# Fitting a minibinder to the sheet edge of a DUF4286 protein

The surface covered by this binder centred on an exposed beta strand of a DUF4286 domain-containing protein from Bacteroidota. The strand offered backbone hydrogen bonds and a patch of hydrophobic side chains, with an acidic loop and a helix nearby. All structures and binding outcomes described here were inferred by computation, not observed in experiments.

The target sequence, possibly one domain of the protein: MDMIQYNVTINIENDVLEEWMQWMRTEHIPSVMKTGIFLSYRIAELLAPIDPEQEGSTFSFQYFCHSIEDYNRYENEFAPALRAETTAKYGNKIVAFRSIMQIWEEGSAQ

The starting minibinder, 73 residues long: MEELVAEIDAIILRVLSRNPPEEMEPVLREKLEEVERRYGVTIRVEKEGDVVYVHVETKDGERVVYIVEKESQ

A model of the two together, with the target as the first chain:
């Protein structure tokens, strides 16, 4: 199975973190998932390595889809509007970048 | 791969936070050369317009593509 991980890394200013995370969980992520492109998501906070000169808190928003073709459809059809939504509300409070990777293997302990 | 990705993430965030758009590519190239040596991976940085792409490939052939732009939200 050719699973693709689409990751958005976001550094958010601490004074709006609680409000922003509430908005992410209740509004933005549901909108991303409503596109029908992604099967699931994961939110993680980056704990290390910590750059003492970097302010704010850093989170990884991981979305998983079936193929690079599905990701390309997301990027072409939905992503601009969804990113504009974030920019309008929190644009001067975040620094963000994206990454895309092919998942080679998943395992679990039984 | 997780340690490699975490280090690259930290570098990209610092570069985005501290550099104007026109300086991102050369600064990323400079900082990622040490990562390339430390982890034994291949890193290629390329610029297309205002977007900087960072292609990372491990010895085993695992790949990550980073998409970095100053206006990324």
């Amino acid at each position: 199975m050719d699973m693709i991980q689409y990751n958005v890394t976001i550094n958010i200013e601490n004074d709006v973190l609680e409000e922003w995370m509430q908005w992410m969980r209740t509004e933005h992520i549901p909108s991303v998932m409503k596109t029908g492109i992604f099967l699931s998501y994961r939110i993680a906070e980056l704990l290390a390595p910590i750059d003492p000169e970097q302010e704010g808190s850093t989170f990884s928003f991981q979305y998983f889809c079936h193929s690079i073709e599905d990701y390309n459809r997301y990027e072409n059809e939905f992503a601009p509007a969804l990113r504009a939504e974030t920019t309008a509300k929190y644009g001067n409070k975040i620094v963000a970048f994206r990454s895309i990777m092919q998942i080679w293997e998943e395992g679990s302990a039984q | 791969m997780e340690e490699l990705v975490a280090e690259i993430d930290a570098i990209i965030l610092r570069v985005l936070s501290r550099n104007p758009p026109e300086e991102m590519e050369p600064v990323l190239r400079e900082k990622l050369e040490e990562v390339e040596r430390r982890y034994g991976v291949t890193i290629r940085v390329e610029k297309e317009g205002d977007v900087v792409y960072v292609h990372v490939e491990t010895k085993d052939g695992e790949r990550v593509v980073y998409i970095v732009e100053k206006e990324s939200q």

The binder's third strand paired with the target's, Val65 and Ile67 forming backbone hydrogen bonds to target Ile100 and Arg98. Its first helix gathered Asp9, Ile12, Leu13 and Leu16 around target Phe97, while Arg14 and Arg18 formed salt bridges with target Asp51 and Glu53. Its tail reached toward target Ala96 and Thr87.

Each mutant was made from the best design so far, called the parent, and compared with it. Below, residues belong to the binder unless marked as the target's.

1. Val64 to Ile in the third strand, with Ser72 to Gly in the tail, gave a better predicted binder. Ile64 kept valine's contact with target Met101 using a slightly larger side chain. Gly72 gave up serine's contact with target Ala96 and hydrogen bond to target Arg98, and only grazed the target's helix. Fuller packing or a more flexible tail may have outweighed that loss. This mutant became the parent.

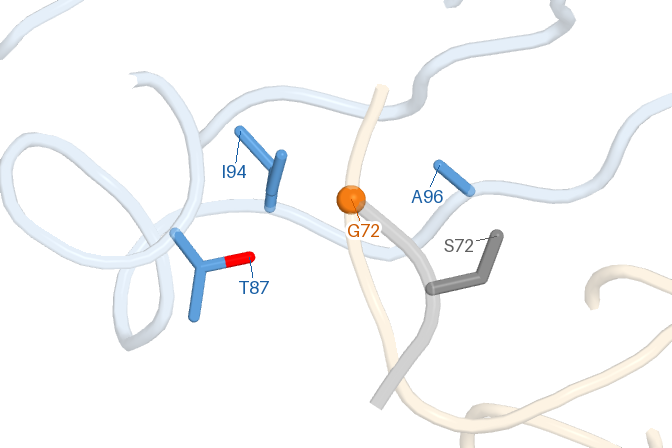
Ser72 to Gly near target Thr87, Ile94 and Ala96, with the old binder overlaid on the new pose, the old side chain gray, the new residue orange and the target's residues blue. Throughout, dashed lines are the polar contacts of just the one model drawn; the text goes by what most predictions agree on, which may be fewer bonds.

2. Leu13 to Ser in the first helix and Asp60 to Leu in a loop made a much poorer predicted binder. Leu13 had rested against target Asn11, Thr58, Val95 and Phe97, whereas Asp60 had only brushed target Trp104. The mutant could not be placed reliably on the target. The likelier cause was serine, which is too small and polar to fill leucine's place.

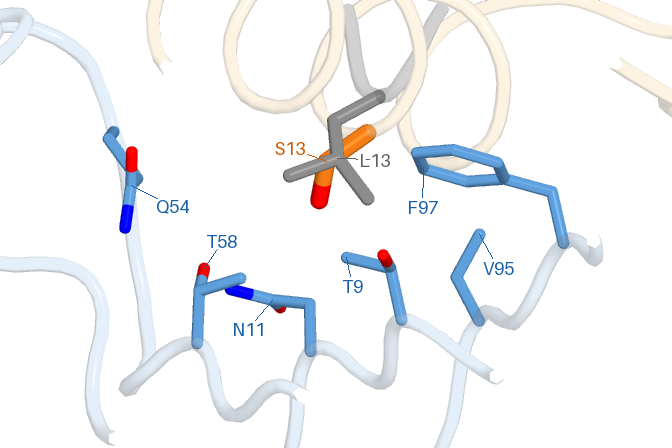
Leu13 to Ser among target Asn11, Thr58, Val95 and Phe97.

3. With Ile12 to Trp, Ile64 to Phe, Val65 to Trp and Gln73 to Val, the mutant was expected to be a far weaker binder. In the parent, Ile12 met target Phe97, Ile64 met target Met101, Val65 paired with target Ile100, and Gln73 made only glancing contacts. No convincing complex emerged. Three new aromatic side chains may have crowded the helix and strand, though none was tested alone.

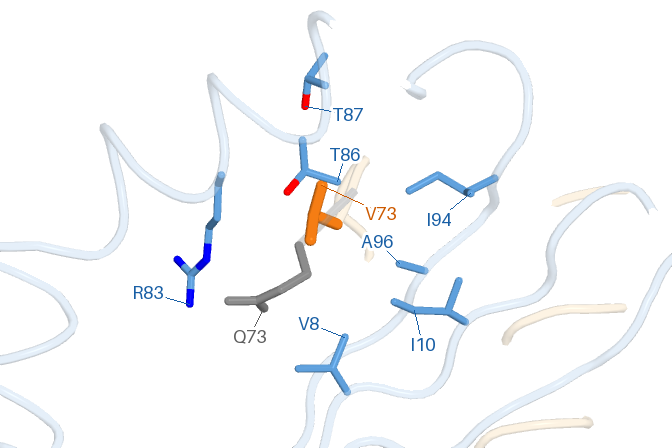
Gln73 to Val near target Val8, Thr86, Ile94 and Ala96.

4. Arg63 to Leu, Glu71 to Pro and Gln73 to Tyr produced a poorer predicted binder. Positions 63 and 71 stayed at the fringe of the interface. Tyr73 gained packing against target Val8, Ile10, Thr86, Ile94 and Ala96, plus a hydrogen bond to target Trp20. These richer contacts did not explain the decline, a reminder that touching more of the target need not improve a design.

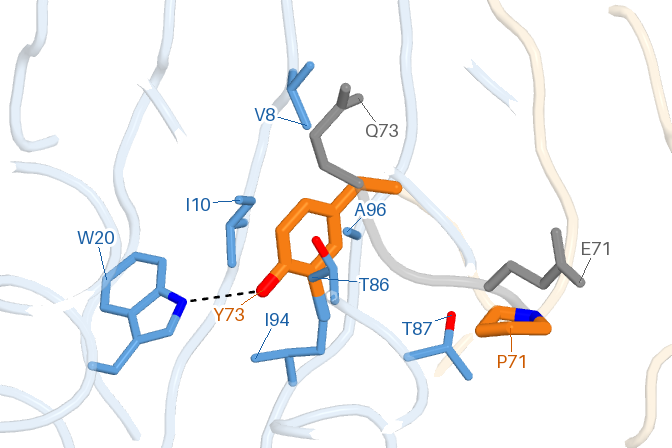
Gln73 to Tyr and Glu71 to Pro with target Val8, Trp20, Thr87 and Ile94.

5. The mutant combining Ala6 to Leu, Glu62 to Trp, Val65 to Ile and Ile67 to Tyr was a far poorer predicted binder. Ala6 had made no consistent contact in the parent, but the other three lined the third strand: Glu62 against target Trp104, Val65 paired with target Ile100, and Ile67 against target Arg98 and Ile100. The binding mode became uncertain, perhaps because a bulky ring at 62 or 67 disturbed the pairing.

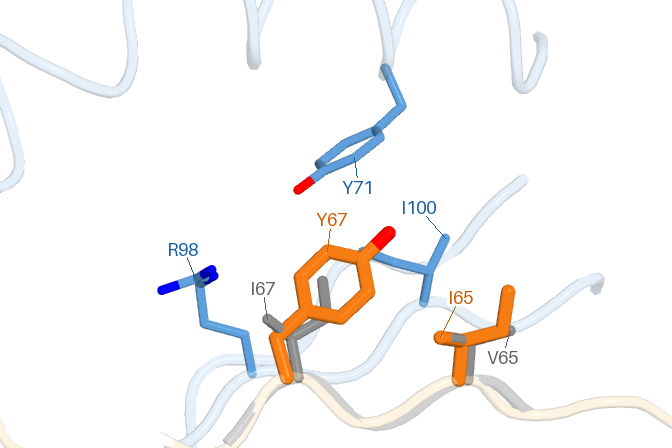
Ile67 to Tyr and Val65 to Ile beside target Tyr71, Arg98 and Ile100.

6. Leu13 to Gly and Glu69 to His were expected to yield a much weaker binder. Glycine removed the side chain that had covered target Val95 and Phe97, and it also tends to destabilize helices. Histidine could not supply the negative charge of Glu69's salt bridge to target Arg98. Either loss could account for the lack of a dependable bound structure.

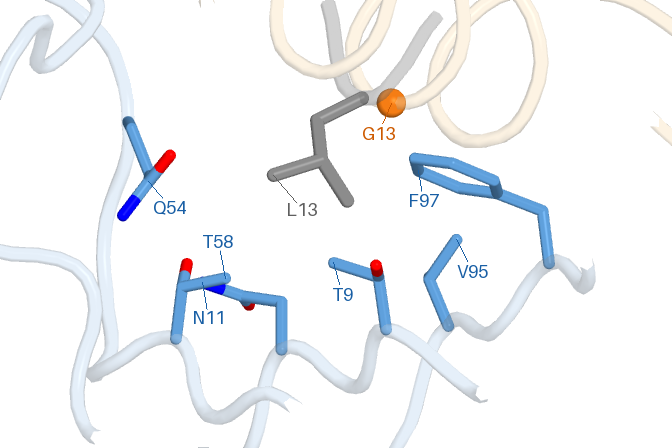
Leu13 to Gly facing target Asn11, Thr58, Val95 and Phe97.

7. Changing Leu13 to His and Gln73 to Ile left a far poorer predicted binder. Histidine put a polar ring where leucine had met target Val95 and Phe97, while isoleucine replaced a terminal glutamine that had hardly engaged the target. The mutant found no well-defined position. Together with the serine and glycine mutants, this suggested that position 13 tolerated the loss of leucine badly.

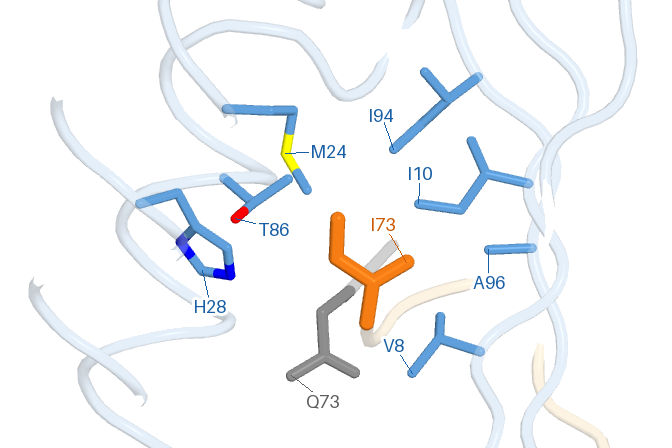
Gln73 to Ile with target Val8, Ile10, Thr86, Ile94 and Ala96.

8. Ala10 to Val, Ile12 to Leu and Ser17 to Lys in the first helix, with Val65 to Ile in the third strand, made a better predicted binder. Ser17 had hydrogen-bonded to target Gln54. The longer lysine instead reached target Asn11 and the backbone of target Glu55, and lay against target Val95, a plausible use of both its charged tip and its hydrocarbon stem. Position 10 shifted from target Ile50 to target Asp51, Leu12 stayed on target Phe97, and Ile65 preserved the strand pairing. No edit could be credited alone, and all four passed into the new parent.

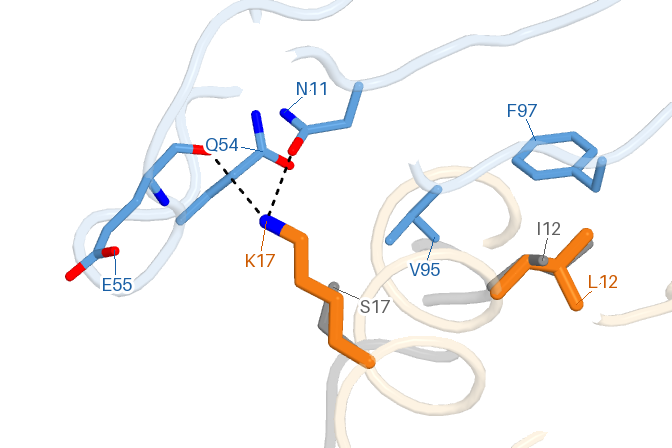
Ser17 to Lys and Ile12 to Leu with target Asn11, Gln54, Glu55, Val95 and Phe97.

9. Asp9 to Ala, Leu12 to Phe, Leu16 to Tyr and Arg18 to Lys, all in the first helix, resulted in a much poorer predicted binder. The first three positions had surrounded target Phe97, and Arg18 had formed a salt bridge with target Glu53. No trustworthy arrangement remained. Lysine kept the positive charge, so crowding by the two new rings or the loss of Asp9's contact seemed the likelier problem.

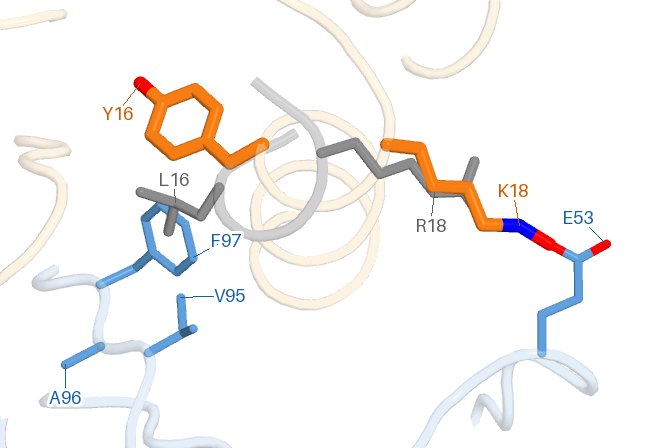
Leu16 to Tyr and Arg18 to Lys near target Glu53, Val95 and Phe97.

10. After Asp9 to Val, Leu13 to Met and Arg14 to Tyr, the design was expected to be a far weaker binder. Val9 and Met13 both still met target Phe97, and methionine also reached target Asn11 and Val95. Tyr14, however, only skimmed target Asp51, where arginine had formed a salt bridge. That loss may have mattered, even though Arg18 picked up a bridge to the same aspartate and Val10 gained contact with target Pro49.

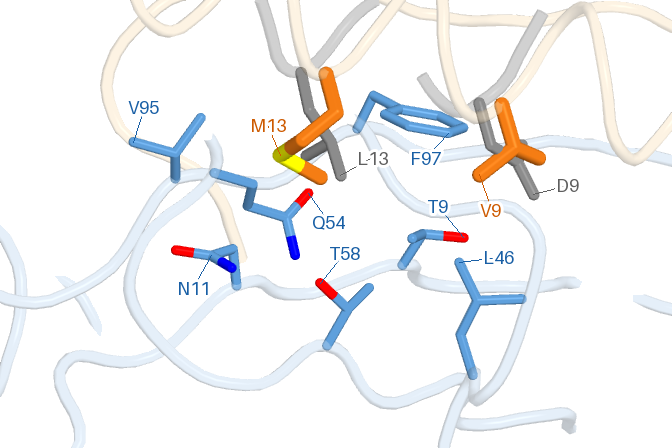
Leu13 to Met and Asp9 to Val against target Asn11, Val95 and Phe97.

11. Val10 to Asn, Gly72 to Gln and Gln73 to Ala gave a comparable predicted binder. Position 10 moved from target Asp51 to target Ile50. Gln72 leaned on target Arg83 in place of glycine's backbone hydrogen bond to target Arg98, and Ala73 largely let go of target Ile94 and Ala96. Gains and losses may have cancelled, or each may have been small. The parent was kept.

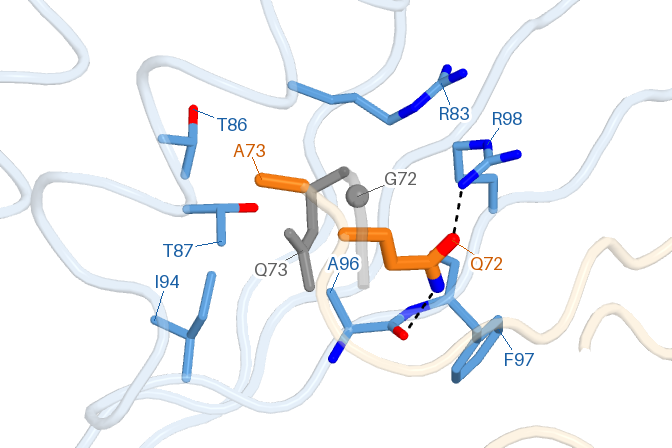
Gln73 to Ala and Gly72 to Gln near target Arg83, Ile94, Ala96 and Arg98.

12. The mutant with Arg14 to His, Leu16 to Trp and Tyr66 to Leu was a much poorer predicted binder. Arg14 had paired with target Asp51, Leu16 had covered target Val95 and Phe97, and Tyr66 had lain against target Phe97 and Ser99. The complex could no longer be modelled with confidence. Removing a charge while reshaping the packing on both sides of target Phe97 was probably too disruptive.

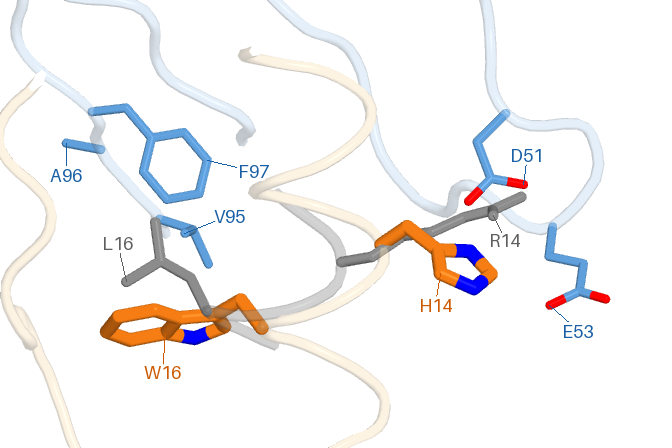
Leu16 to Trp and Arg14 to His with target Asp51, Glu53, Val95 and Phe97.

13. Leu12 to Met, Lys17 to Ile and Gly72 to Trp were expected to make a weaker binder. Met12 stayed on target Phe97 and Ile17 on target Val95, but lysine's hydrogen bonds to target Asn11 and Glu55 disappeared. Trp72 traded the backbone bond to target Arg98 for contact with target Ile94. Other helix contacts shifted too, including a new bridge from Arg18 to target Asp51. The gains apparently did not repay the lost hydrogen bonds.

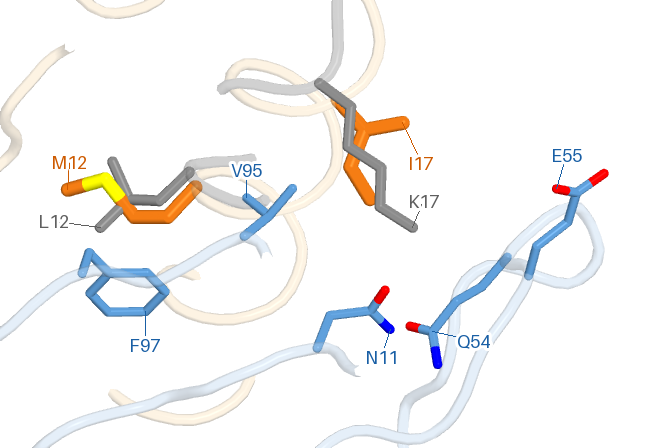
Lys17 to Ile and Leu12 to Met beside target Asn11, Glu55, Val95 and Phe97.

14. Leu16 to Val, Asp60 to Ile and Glu69 to Ile led to a far poorer predicted binder. The shorter Val16 still touched target Val95 but no longer reached target Phe97, while position 60 remained marginal. Ile69 settled against target Arg83 and gave up the salt bridge to target Arg98, which Glu71 took over. Thinner hydrophobic cover, a less suitable salt bridge, or both could have been responsible.

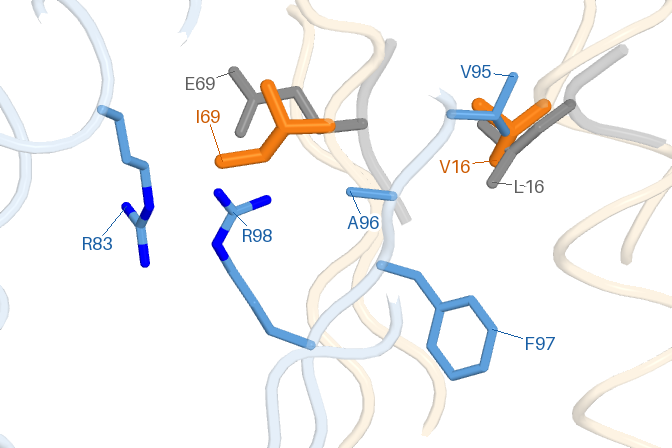
Leu16 to Val and Glu69 to Ile with target Arg83, Val95, Phe97 and Arg98.

15. With Val10 to Arg, Gly61 to Ile, Ile65 to His and Ile67 to Tyr, the mutant was expected to be a much weaker binder. Val10 had touched target Asp51, Gly61 had sat near target Trp104, and the two isoleucines had held the strand pairing. Its placement was unresolved. Isoleucine favors beta strands, so replacing both may have undermined their backbone bonds. Tyr67 was also a suspect shared with mutant 5.

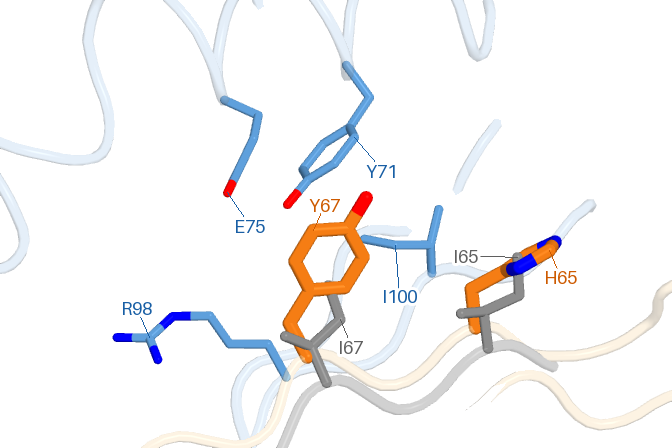
Ile67 to Tyr and Ile65 to His near target Tyr71, Glu75, Arg98 and Ile100.

16. Leu13 to Trp and Lys17 to Tyr, one helical turn apart, made a far poorer predicted binder. Leu13 had sat on target Phe97, and Lys17 had hydrogen-bonded to target Asn11 and Glu55. No clear binding mode survived. Two large rings may not have fitted beneath the helix, suggesting that hydrophobicity without the matching shape was not enough.

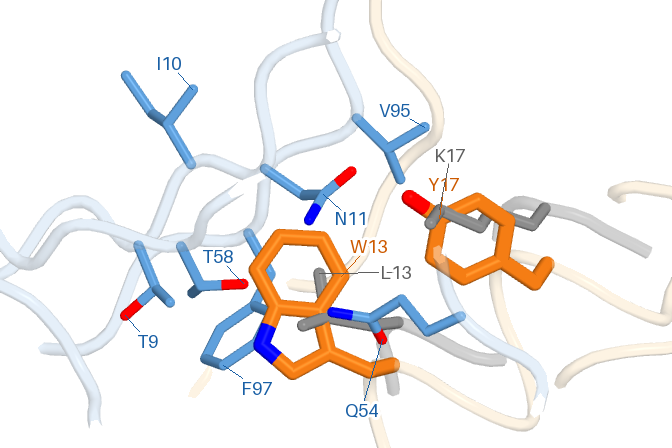
Leu13 to Trp and Lys17 to Tyr facing target Asn11, Gln54, Val95 and Phe97.

17. Thr42 to Arg in the first strand, with Glu71 to Asn and Gln73 to Asn in the tail, produced a better predicted binder. Asn71 rested on target Thr87, where glutamate had made no lasting contact. Asn73 kept target Ile94, exchanged target Ala96 for target Thr86 and hydrogen-bonded to target Thr87. Short amides plausibly suited these small polar threonines. Leu13 also regained target Asn11 and Val95. Position 42 stayed off the interface, though an indirect effect was possible. This mutant became the parent.

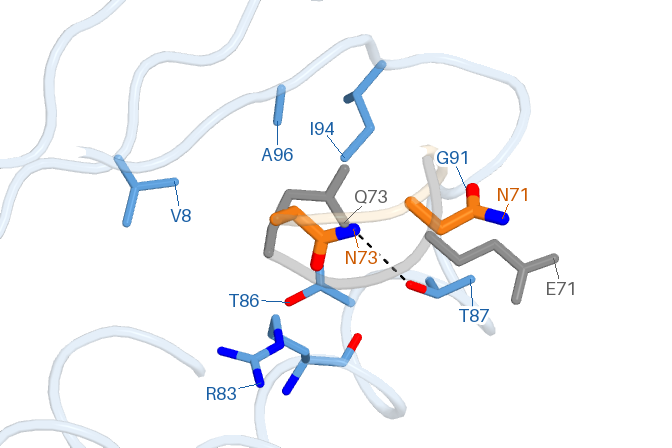
Gln73 to Asn and Glu71 to Asn with target Thr86, Thr87, Ile94 and Ala96.

18. Glu7 to His and Lys31 to Gln in the helices, with Asp60 to Arg in a loop, left a predicted binder of about equal strength. Positions 7 and 31 had no consistent target contact before or after, and position 60 only brushed target Trp104 with either charge. These sites were probably too peripheral to matter, and the parent was retained.

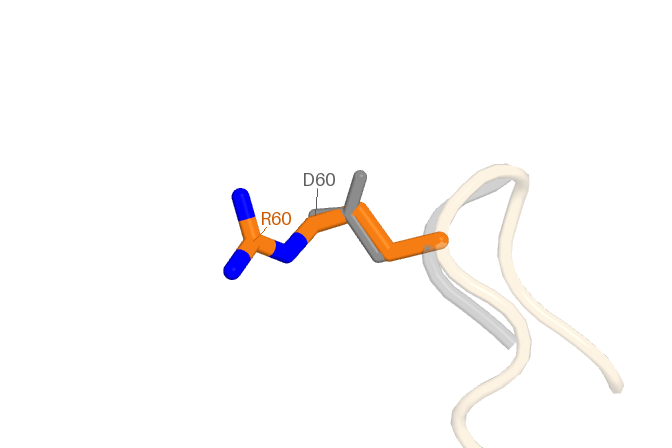
Asp60 to Arg, with no target residue close enough to be drawn.

The best design overall was mutant 17, a far better predicted binder than the starting design, with a confidently modelled interface. It carried Ile64 and Gly72 from mutant 1, then Val10, Leu12, Lys17 and Ile65 from mutant 8, and its own Arg42, Asn71 and Asn73.

Its sequence: MEELVAEIDVILLRVLKRNPPEEMEPVLREKLEEVERRYGVRIRVEKEGDVVYVHVETKDGERIIYIVEKNGN

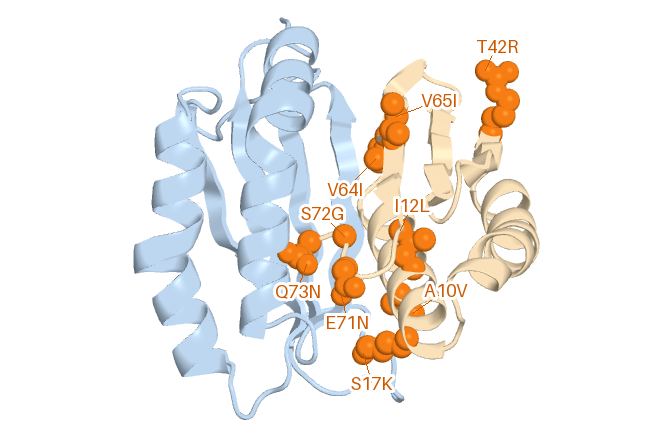
The whole final complex, with the target pale blue, the binder pale orange and the side chains that differ from the start as orange spheres.

What did this target want from a binder? Every mutant carried several edits, so preferences at single positions remained inferences. The predictions favored medium-sized aliphatic side chains over target Val95 and Phe97, supplied by leucines at 12, 13 and 16 and flanked by Asp9 and Tyr66. They also favored an intact strand pairing with target Arg98 and Ile100, with beta-branched residues at 64, 65 and 67.

Around that core, the favored chemistry was complementary charge and hydrogen bonding: Arg14 and Arg18 for target Asp51 and Glu53, Lys17 for target Asn11, and Glu69 for target Arg98. The tail did best with glycine at 72 between two asparagines facing the target's helix. The predictions argued against aromatic replacements at 12, 13, 16, 17, 64, 65 and 67, against shrinking Leu13 or Leu16, and against removing the charges at 14 and 69. Even in the more tolerant tail, large rings came with poorer predicted binding despite the contacts they added.